# Recognition of a Clostridium 3H domain by a helical minibinder

Target, a 3H domain-containing protein from Clostridium: MRAKGENIIATPDGYSLIEKNNRYRDVIVTKHSNEDLKREMEIIVKYGGIIEDVIISHSVYGEITGSIMVKNLNDLNKFLERYNSNDTIPLSMLTNGIHMHIISSIDKESMELIKKELKDEGFLI

Starting binder, 73 residues: SSEIERVIEEFLKEHGSEVAREILYYALEEARKGRKSKKEIYRELKKRAKREVPEEDVQIVLLLLIYILNYAQ

Modelled complex:
Amino acid sequence: MRAKGENIIATPDGYSLIEKNNRYRDVIVTKHSNEDLKREMEIIVKYGGIIEDVIISHSVYGEITGSIMVKNLNDLNKFLERYNSNDTIPLSMLTNGIHMHIISSIDKESMELIKKELKDEGFLI
Amino acid sequence: SSEIERVIEEFLKEHGSEVAREILYYALEEARKGRKSKKEIYRELKKRAKREVPEEDVQIVLLLLIYILNYAQ
């Protein structure tokens, strides 16, 4: 899956269409400081969540979509390294506001655990 | 109802207004028809959202518009 909006670096992966279709998929909207981005994504992957896409509507940079496919802590660390070093979009403009993720989990129960913890941390809108 | 419709309804329960519902379902209908470009639909509905949707919900509605327009089949 390729990045939409061309301003966000997609993480390479071998995630098959069959595995993708067998998961429970949902959409969340979050708001938090840039410093909390790692914690947000850690919560999702902790419950076996996959962060598939990010969607941003930014007053300066416009409307951006991207496939990131973060499935675990290793992917997360690699994403954050590329995200922080990418000269095309400043990191702070992507994450210091409201944004949307498309995420998937093994089942609905896991998704509800993800949402509960994100809400408890004050990230979920 | 599709997955996209489920997502729309979940957000409308917490962030909804009659005008937000009208905007989001118009976007979904136009995206499925395929007669207008995504850019045209978004531009039209962004203007309406900024004018008519309660201020606290505008950003969420814009994100949902982008979601609908990029992910509707």

The site lies mainly on the target's β-strands, where Val27, Val29, Ile55, Ile98, Met100 and Ile102 form a hydrophobic surface. Polar residues, including Tyr24, Arg25, Asp26, Asp53, Ser57 and Glu63, border it. The binder meets this face chiefly with helices 1 and 4.

All structures and outcomes here reflect how a predictive model sees the interface, and none comes from a laboratory measurement. Each mutant is compared with the parent sequence, the best design up to that point, and its mutations are kept only if it becomes the new parent.

## 1. R6H and L64Q

Binder Arg6 hydrogen-bonds to the target's Tyr24 and Arg25 backbone and forms a salt bridge with Asp26, while Leu64 rests on target Met100. With both replaced, the modelled interface deteriorates sharply, and no reliable binding mode emerges. Histidine lacks arginine's reach, and glutamine brings a polar amide to a hydrophobic spot. Either could be responsible.

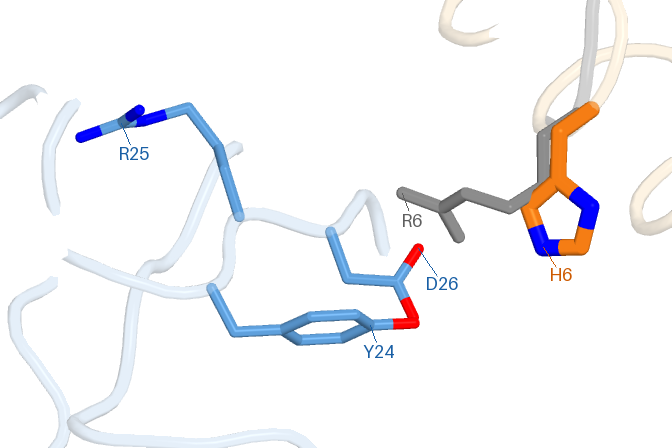
R6H beside target Tyr24, Arg25 and Asp26, with the mutant overlaid on the parent's pose, the old side chain gray, the new one orange and target residues blue. Dashes in these pictures mark polar contacts in a single prediction; the text follows the consensus of the predictions, so the two can differ.

## 2. Q59E and Y67I

Gln59 lies against target Ile98, and the Tyr67 ring covers target Val27, Ile55, Met100 and Ile102. This mutant is expected to be a much weaker binder. Its placement is uncertain, but isoleucine probably cannot span the same surface, and glutamate may sit poorly beside Ile98.

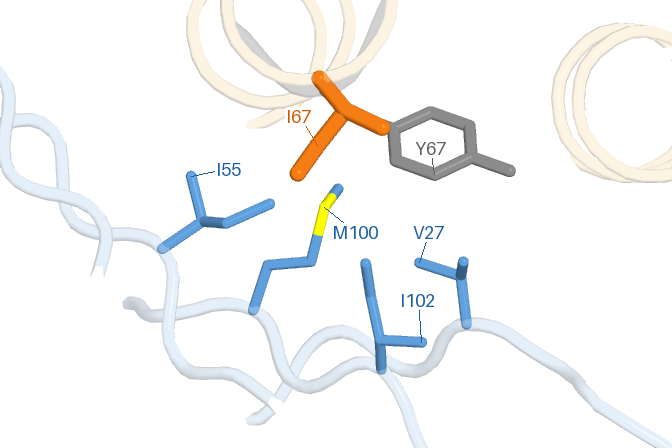
Y67I overlaid on the parent's pose, with target Val27, Ile55, Met100 and Ile102.

## 3. E10R and L62V

Glu10 pairs with target Lys115 but lies near the like-charged Asp26, and Leu62 only grazes target Ser57. The modelled interface is essentially unchanged in quality, so the parent sequence stays. Arg10 pairs with Asp26 and hydrogen-bonds to the Val27 backbone, but now faces Lys115, apparently trading one repulsion for another. Val62 remains marginal, and binder Arg6, Phe11 and His15 lose some contact.

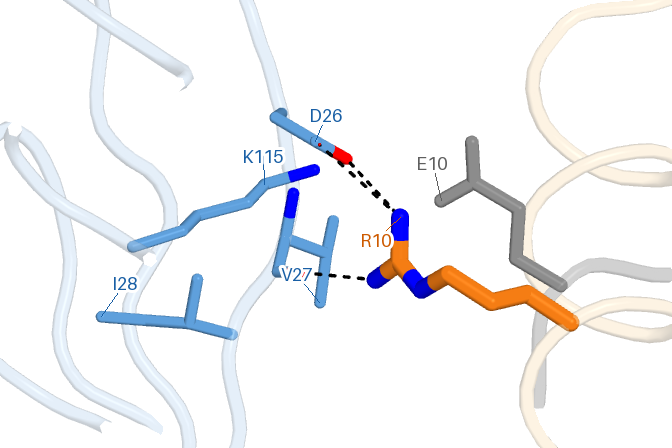
E10R with target Asp26, Val27, Ile28 and Lys115.

## 4. F11Y and Y42R

Phe11 packs along target Val27, Ile28 and Val29. Tyr42, on helix 3, leans on target Glu63 and hydrogen-bonds to it. Together the mutations are expected to hurt. Arg42 makes a salt bridge with Glu63, but Tyr11 has no stable contact, and binder His15 and Ile66 lose packing. The new ion pair may not repay the lost nonpolar contact.

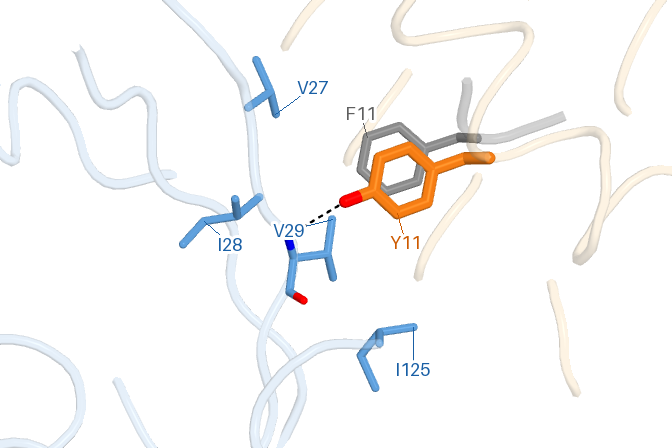
F11Y with target Val27, Ile28, Val29 and Ile125.

## 5. V7Y and Q59R

Val7 sits on target Val27, and Gln59 on target Ile98. The result is a severe deterioration of the modelled interface, with no dependable pose. Both replacements are larger, so crowding is plausible, though it cannot be assigned to either.

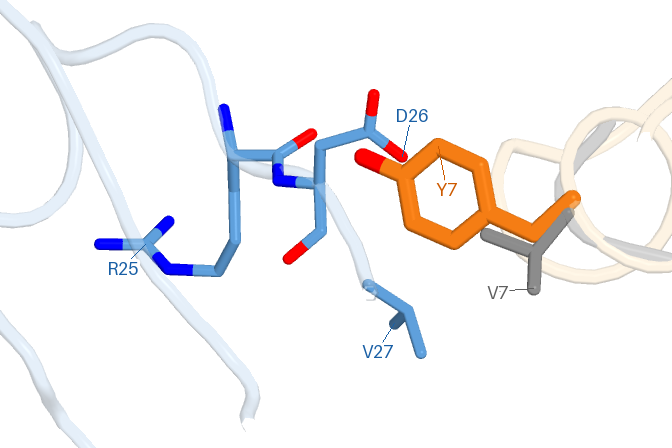
V7Y overlaid on the parent's pose, with target Arg25, Asp26 and Val27.

## 6. V7R and I60F

Val7 and Ile60 make nonpolar contacts with target Val27 and Ile125, respectively. A far weaker binder is predicted. Phe60 does reach further, adding target Val29 and Ile98. Arg7, however, engages Asp26 and the Arg25 backbone, while binder Arg6 loses these partners and Tyr24. The new arginine seems to displace its neighbour while giving up valine's packing.

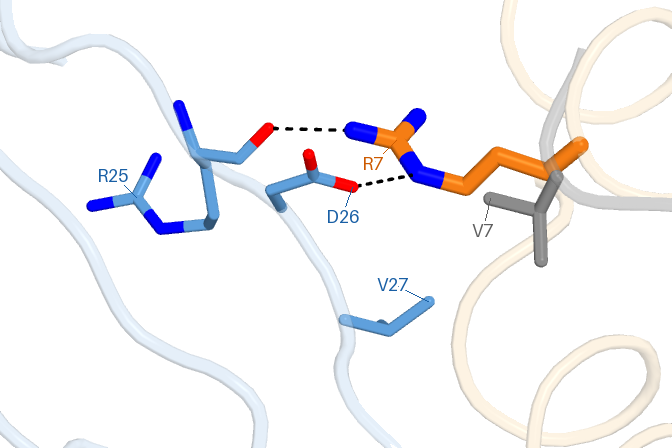
V7R with target Arg25, Asp26 and Val27.

## 7. E10N and L64Y

Glu10 lies between target Asp26 and Lys115, and Leu64 touches only target Met100. The modelled interface improves, and this mutant becomes the parent sequence. Tyr64 spans Val27 and Met100, while Asn10 brushes Tyr24 and Asp26. Binder Glu3 gains a salt bridge to Arg25, although Arg6 loses its own to Asp26 and Phe11 loses packing. Wider hydrophobic coverage and relief of repulsion may both contribute.

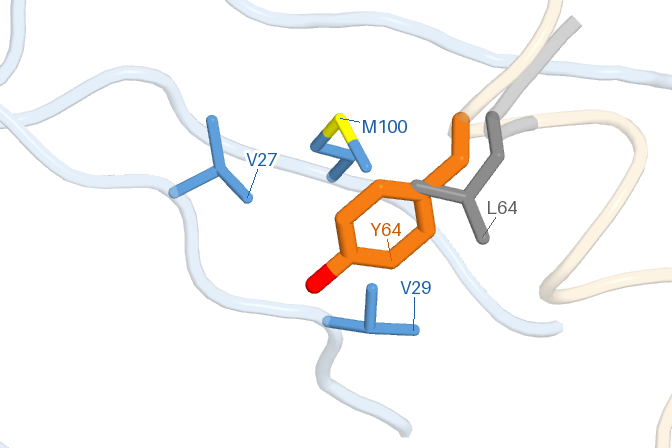
L64Y with target Val27, Val29 and Met100.

## 8. H15Y and Y25L

His15 now just skims target Ile125, and binder Tyr25, on helix 2, has no lasting target contact. The pair is expected to help, and both are carried forward. Neither new side chain touches the target consistently, so the contacts do not explain the gain.

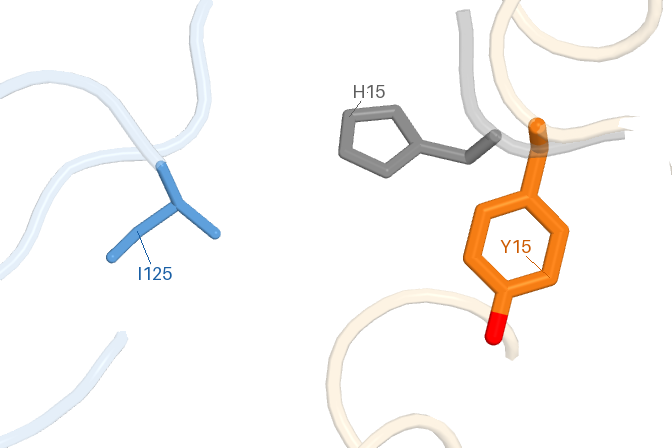
H15Y near target Ile125.

## 9. R6M and L63I

Arg6 holds target Tyr24 and the Arg25 backbone. Binder Leu63 nestles among target Ile55, Ile56, Ile98, His99 and Met100. Here the modelled interface deteriorates greatly. Met6 makes no steady contact, and Ile63 touches Ser57, Ile98 and Met100 but leaves Ile55, Ile56 and His99. Methionine cannot supply arginine's hydrogen bonds, and a β-branched side chain may fit this pocket poorly.

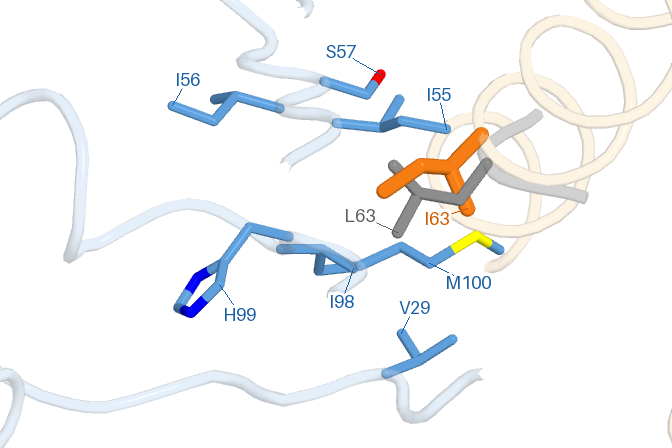
L63I with target Val29, Ile55, Ile56, Ser57, Ile98, His99 and Met100.

## 10. Y67V and Y71K

Tyr67 covers the target's hydrophobic surface, and Tyr71 packs on target Ile102 and Asp53, hydrogen-bonding to the latter. Replacing both is expected to hurt badly, and the binder finds no convincing position. Lysine could in principle pair with Asp53, but losing both rings probably removes too much packing.

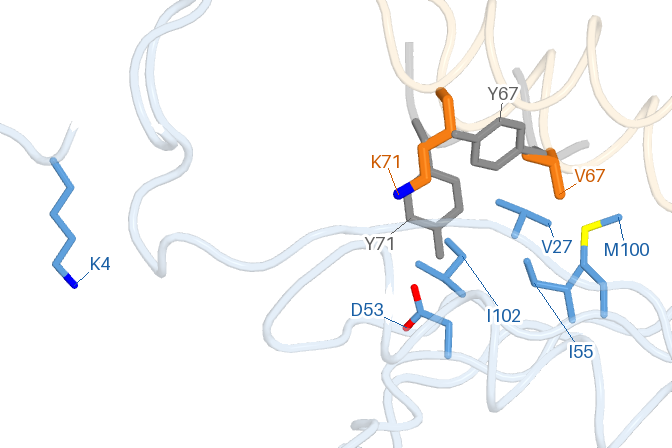
Y67V and Y71K with target Lys4, Val27, Asp53, Ile55, Met100 and Ile102.

## 11. E3T and Y67A

Glu3 packs and pairs with target Arg25, while Tyr67 reaches across from target Val27 to Ile102. The mutant is expected to be a much weaker binder. Thr3 keeps the packing without the salt bridge, Ala67 scarcely reaches Ile55 and Met100, and binder Arg6 releases Tyr24. A gap left by the ring is a likely cause, consistent with the isoleucine and valine mutants.

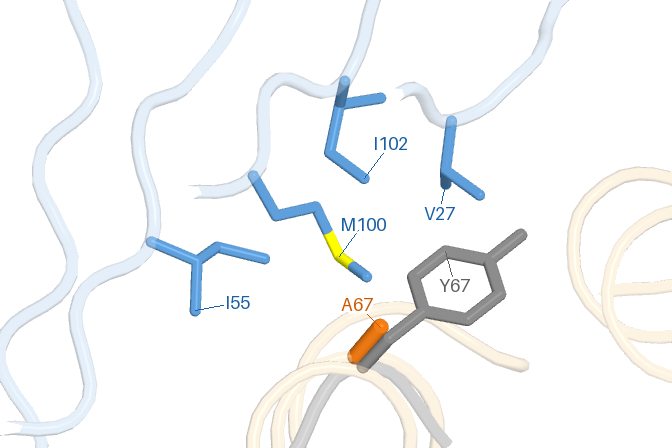
Y67A with target Val27, Ile55, Met100 and Ile102.

## 12. Q59V and Y64A

Gln59 contacts target Ile98, and Tyr64 lies over target Val27 and Met100. The modelled interface deteriorates drastically, leaving no trustworthy pose. Alanine presumably uncovers the patch that tyrosine buries, though Val59 may share the blame.

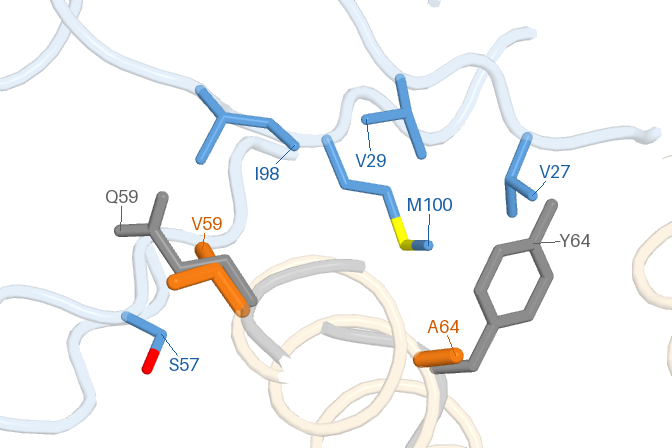
Q59V and Y64A overlaid on the parent's pose, with target Val27, Val29, Ser57, Ile98 and Met100.

## 13. E3R and L63A

Glu3 pairs with target Arg25, and binder Leu63 fills the pocket between target Ile55 and Met100. Much weaker binding is expected, and the complex has no well-defined arrangement. Arginine would confront another positive charge, and alanine would leave the pocket largely empty.

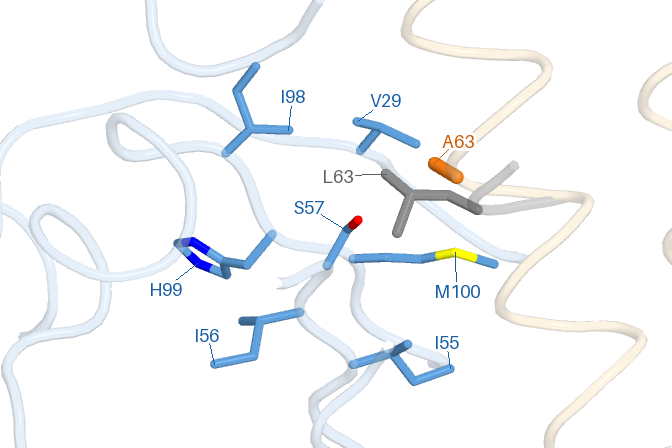
L63A, from the mutant with E3R, among target Val29, Ile55, Ile56, Ser57, Ile98, His99 and Met100.

## 14. E3V and L63A

The same pocket residue is shortened, but Glu3, the partner of target Arg25, now becomes neutral. Again the modelled interface deteriorates steeply. Val3 still packs on Arg25, whereas Ala63 retains only Met100. Charge repulsion is therefore not needed for the decline. The vacated pocket is a likely cause, although both L63A mutants also sacrifice the salt bridge.

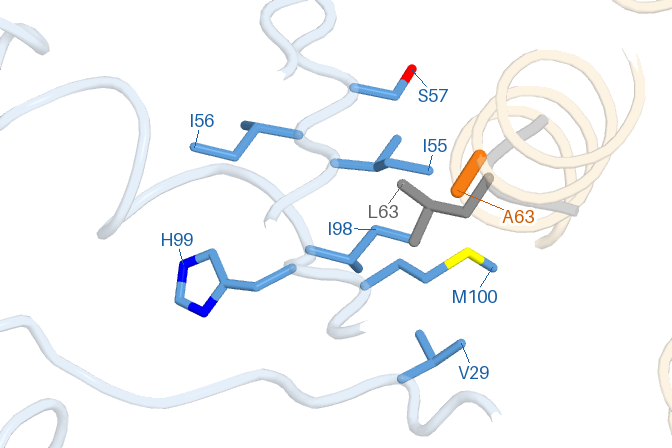
L63A, from the mutant with E3V, among target Val29, Ile55, Ile56, Ser57, Ile98, His99 and Met100.

## 15. Y67K and N70K

Tyr67 sits on the hydrophobic surface, and Asn70 lightly touches target Thr65. These mutations are expected to hurt greatly. The binder shifts: Lys67 packs on Val27 and hydrogen-bonds to its backbone, while Lys70 pairs with target Glu63 and touches Met100. Binder Glu3 loses Arg25, and Arg6 loses its bond to Tyr24. The new contacts appear to be poor compensation for the ring and the original pose.

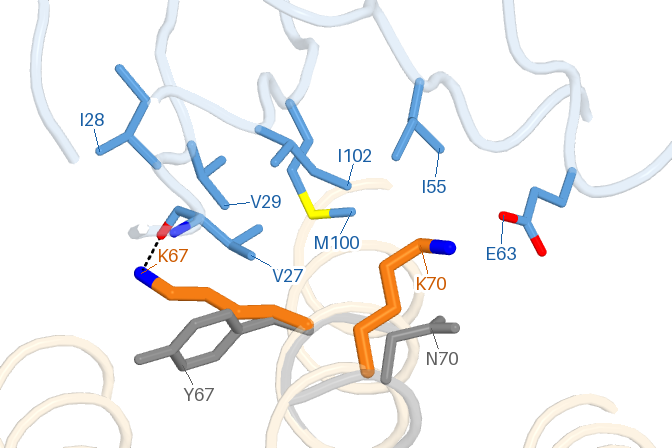
Y67K and N70K, with the parent laid onto the new pose, beside target Val27, Ile28, Val29, Ile55, Glu63, Met100 and Ile102.

## 16. E14Q and L62D

Glu14 has no persistent target contact, and Leu62 grazes target Ser57. The mutant is expected to be a stronger binder and takes over as the parent sequence. Asp62 hydrogen-bonds to Ser57, binder Asn70 settles on Thr65, and Gln14 stays clear of the target. A carboxylate plausibly suits the serine hydroxyl better than leucine or valine does, though E14Q may also contribute.

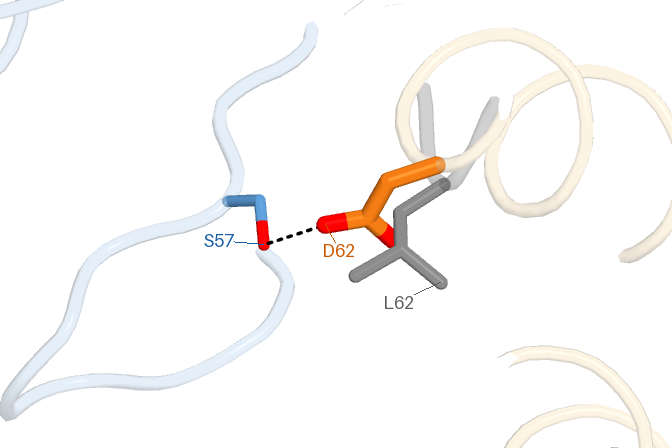
L62D with target Ser57.

## 17. D57L and N70K

Binder Asp57 makes no regular target contact, while Asn70 rests on target Thr65. The modelled interface improves, and the parent sequence adopts both mutations. Lys70 keeps the Thr65 contact, and Leu57 makes none. Further away, binder Asn10 gains hydrogen bonds to Tyr24 and Asp26, Val7 moves from Val27 to Asp26, and Tyr42 and Gln59 lose packing. Local contacts do not explain the gain, but Lys70's tolerance here points to Y67K as the main problem in mutant 15.

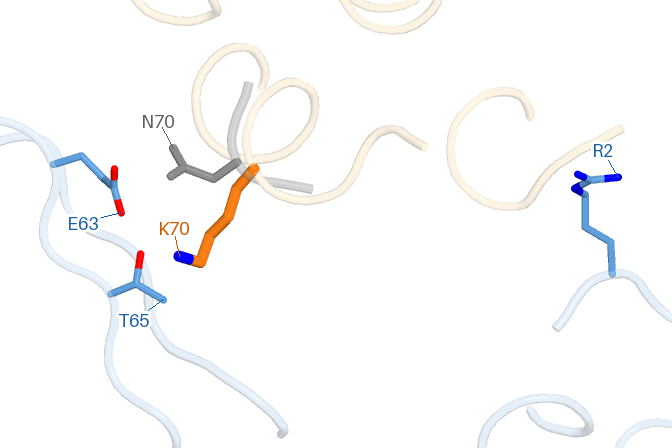
N70K with target Arg2, Glu63 and Thr65.

## 18. E3V and Y64L

Glu3 pairs with target Arg25, and Tyr64 now covers target Val27, Val29 and Met100. The changes are expected to give a far weaker binder. Val3 keeps only its packing, Leu64 reaches only Met100, and binder Asn10 loses its hydrogen bonds. Fresh contacts from Val7 and Gln59 apparently cannot offset this. The result agrees with mutant 7 in favoring tyrosine at 64, although the lost salt bridge may also matter.

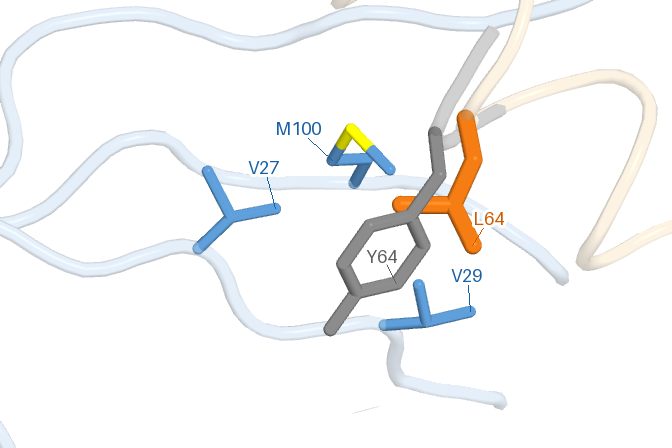
Y64L with target Val27, Val29 and Met100.

## 19. N10Y and Y71A

Asn10 hydrogen-bonds to target Tyr24 and Asp26, while Tyr71 bonds to target Asp53 and packs on Ile102. The modelled interface deteriorates heavily. Tyr10 bonds to target Lys108 instead, Ala71 loses touch with the target, and binder Val7 leaves Asp26. Polar anchors disappear from both helices, and either loss could account for the decline.

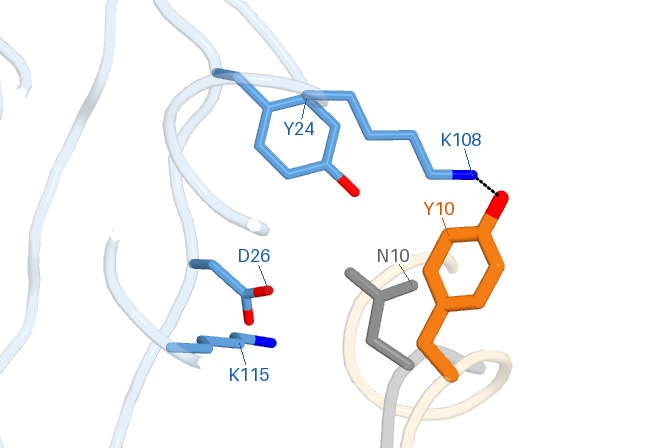
N10Y with target Tyr24, Asp26, Lys108 and Lys115.

## The final design and what the target favors

The best design is mutant 17, which carries E10N, E14Q, H15Y, Y25L, D57L, L62D, L64Y and N70K. Its interface is confidently modelled, and it is predicted to bind far better than the starting design. In this complex, binder Tyr15 also packs on target Ile125 and hydrogen-bonds to its backbone.

Final sequence: SSEIERVIENFLKQYGSEVAREILLYALEEARKGRKSKKEIYRELKKRAKREVPEELVQIVDLYLIYILKYAQ

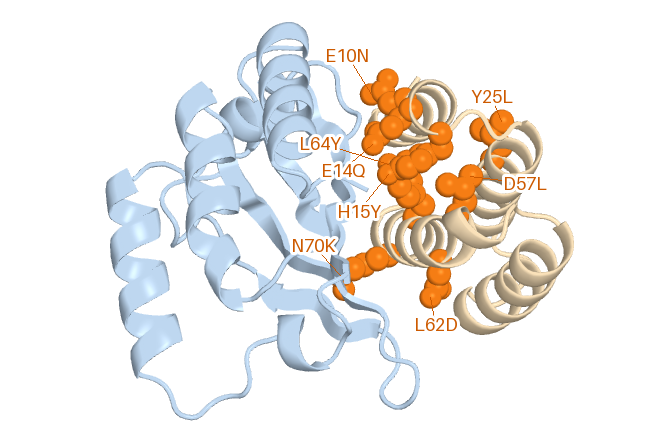
The whole final complex, with the target pale blue, the binder pale orange and side chains that differ from the start as orange spheres.

Because the mutations come in pairs, preferences at single positions are inferences. The predictions favor a substantial hydrophobic face on helix 4: leucine at binder position 63 for the pocket between target Ile55 and Met100, and tyrosines at 64 and 67 to cover Val27, Val29, Met100 and Ile102. Binder Ile60 and Ile66 flank this core, and Tyr71 combines packing with a hydrogen bond to target Asp53.

Around the core, they favor matched polar groups: Glu3 for target Arg25, Arg6 for Tyr24 and the Arg25 backbone, a small neutral amide at 10 for Tyr24 and Asp26, and aspartate at 62 for Ser57. Lysine is accommodated at 70, beside target Thr65. The modelled outcomes argue against shrinking binder residues 63, 64, 67 or 71, placing charge at 67, or putting bulky side chains at 7. A new salt bridge seems a poor exchange for packing on the hydrophobic strands.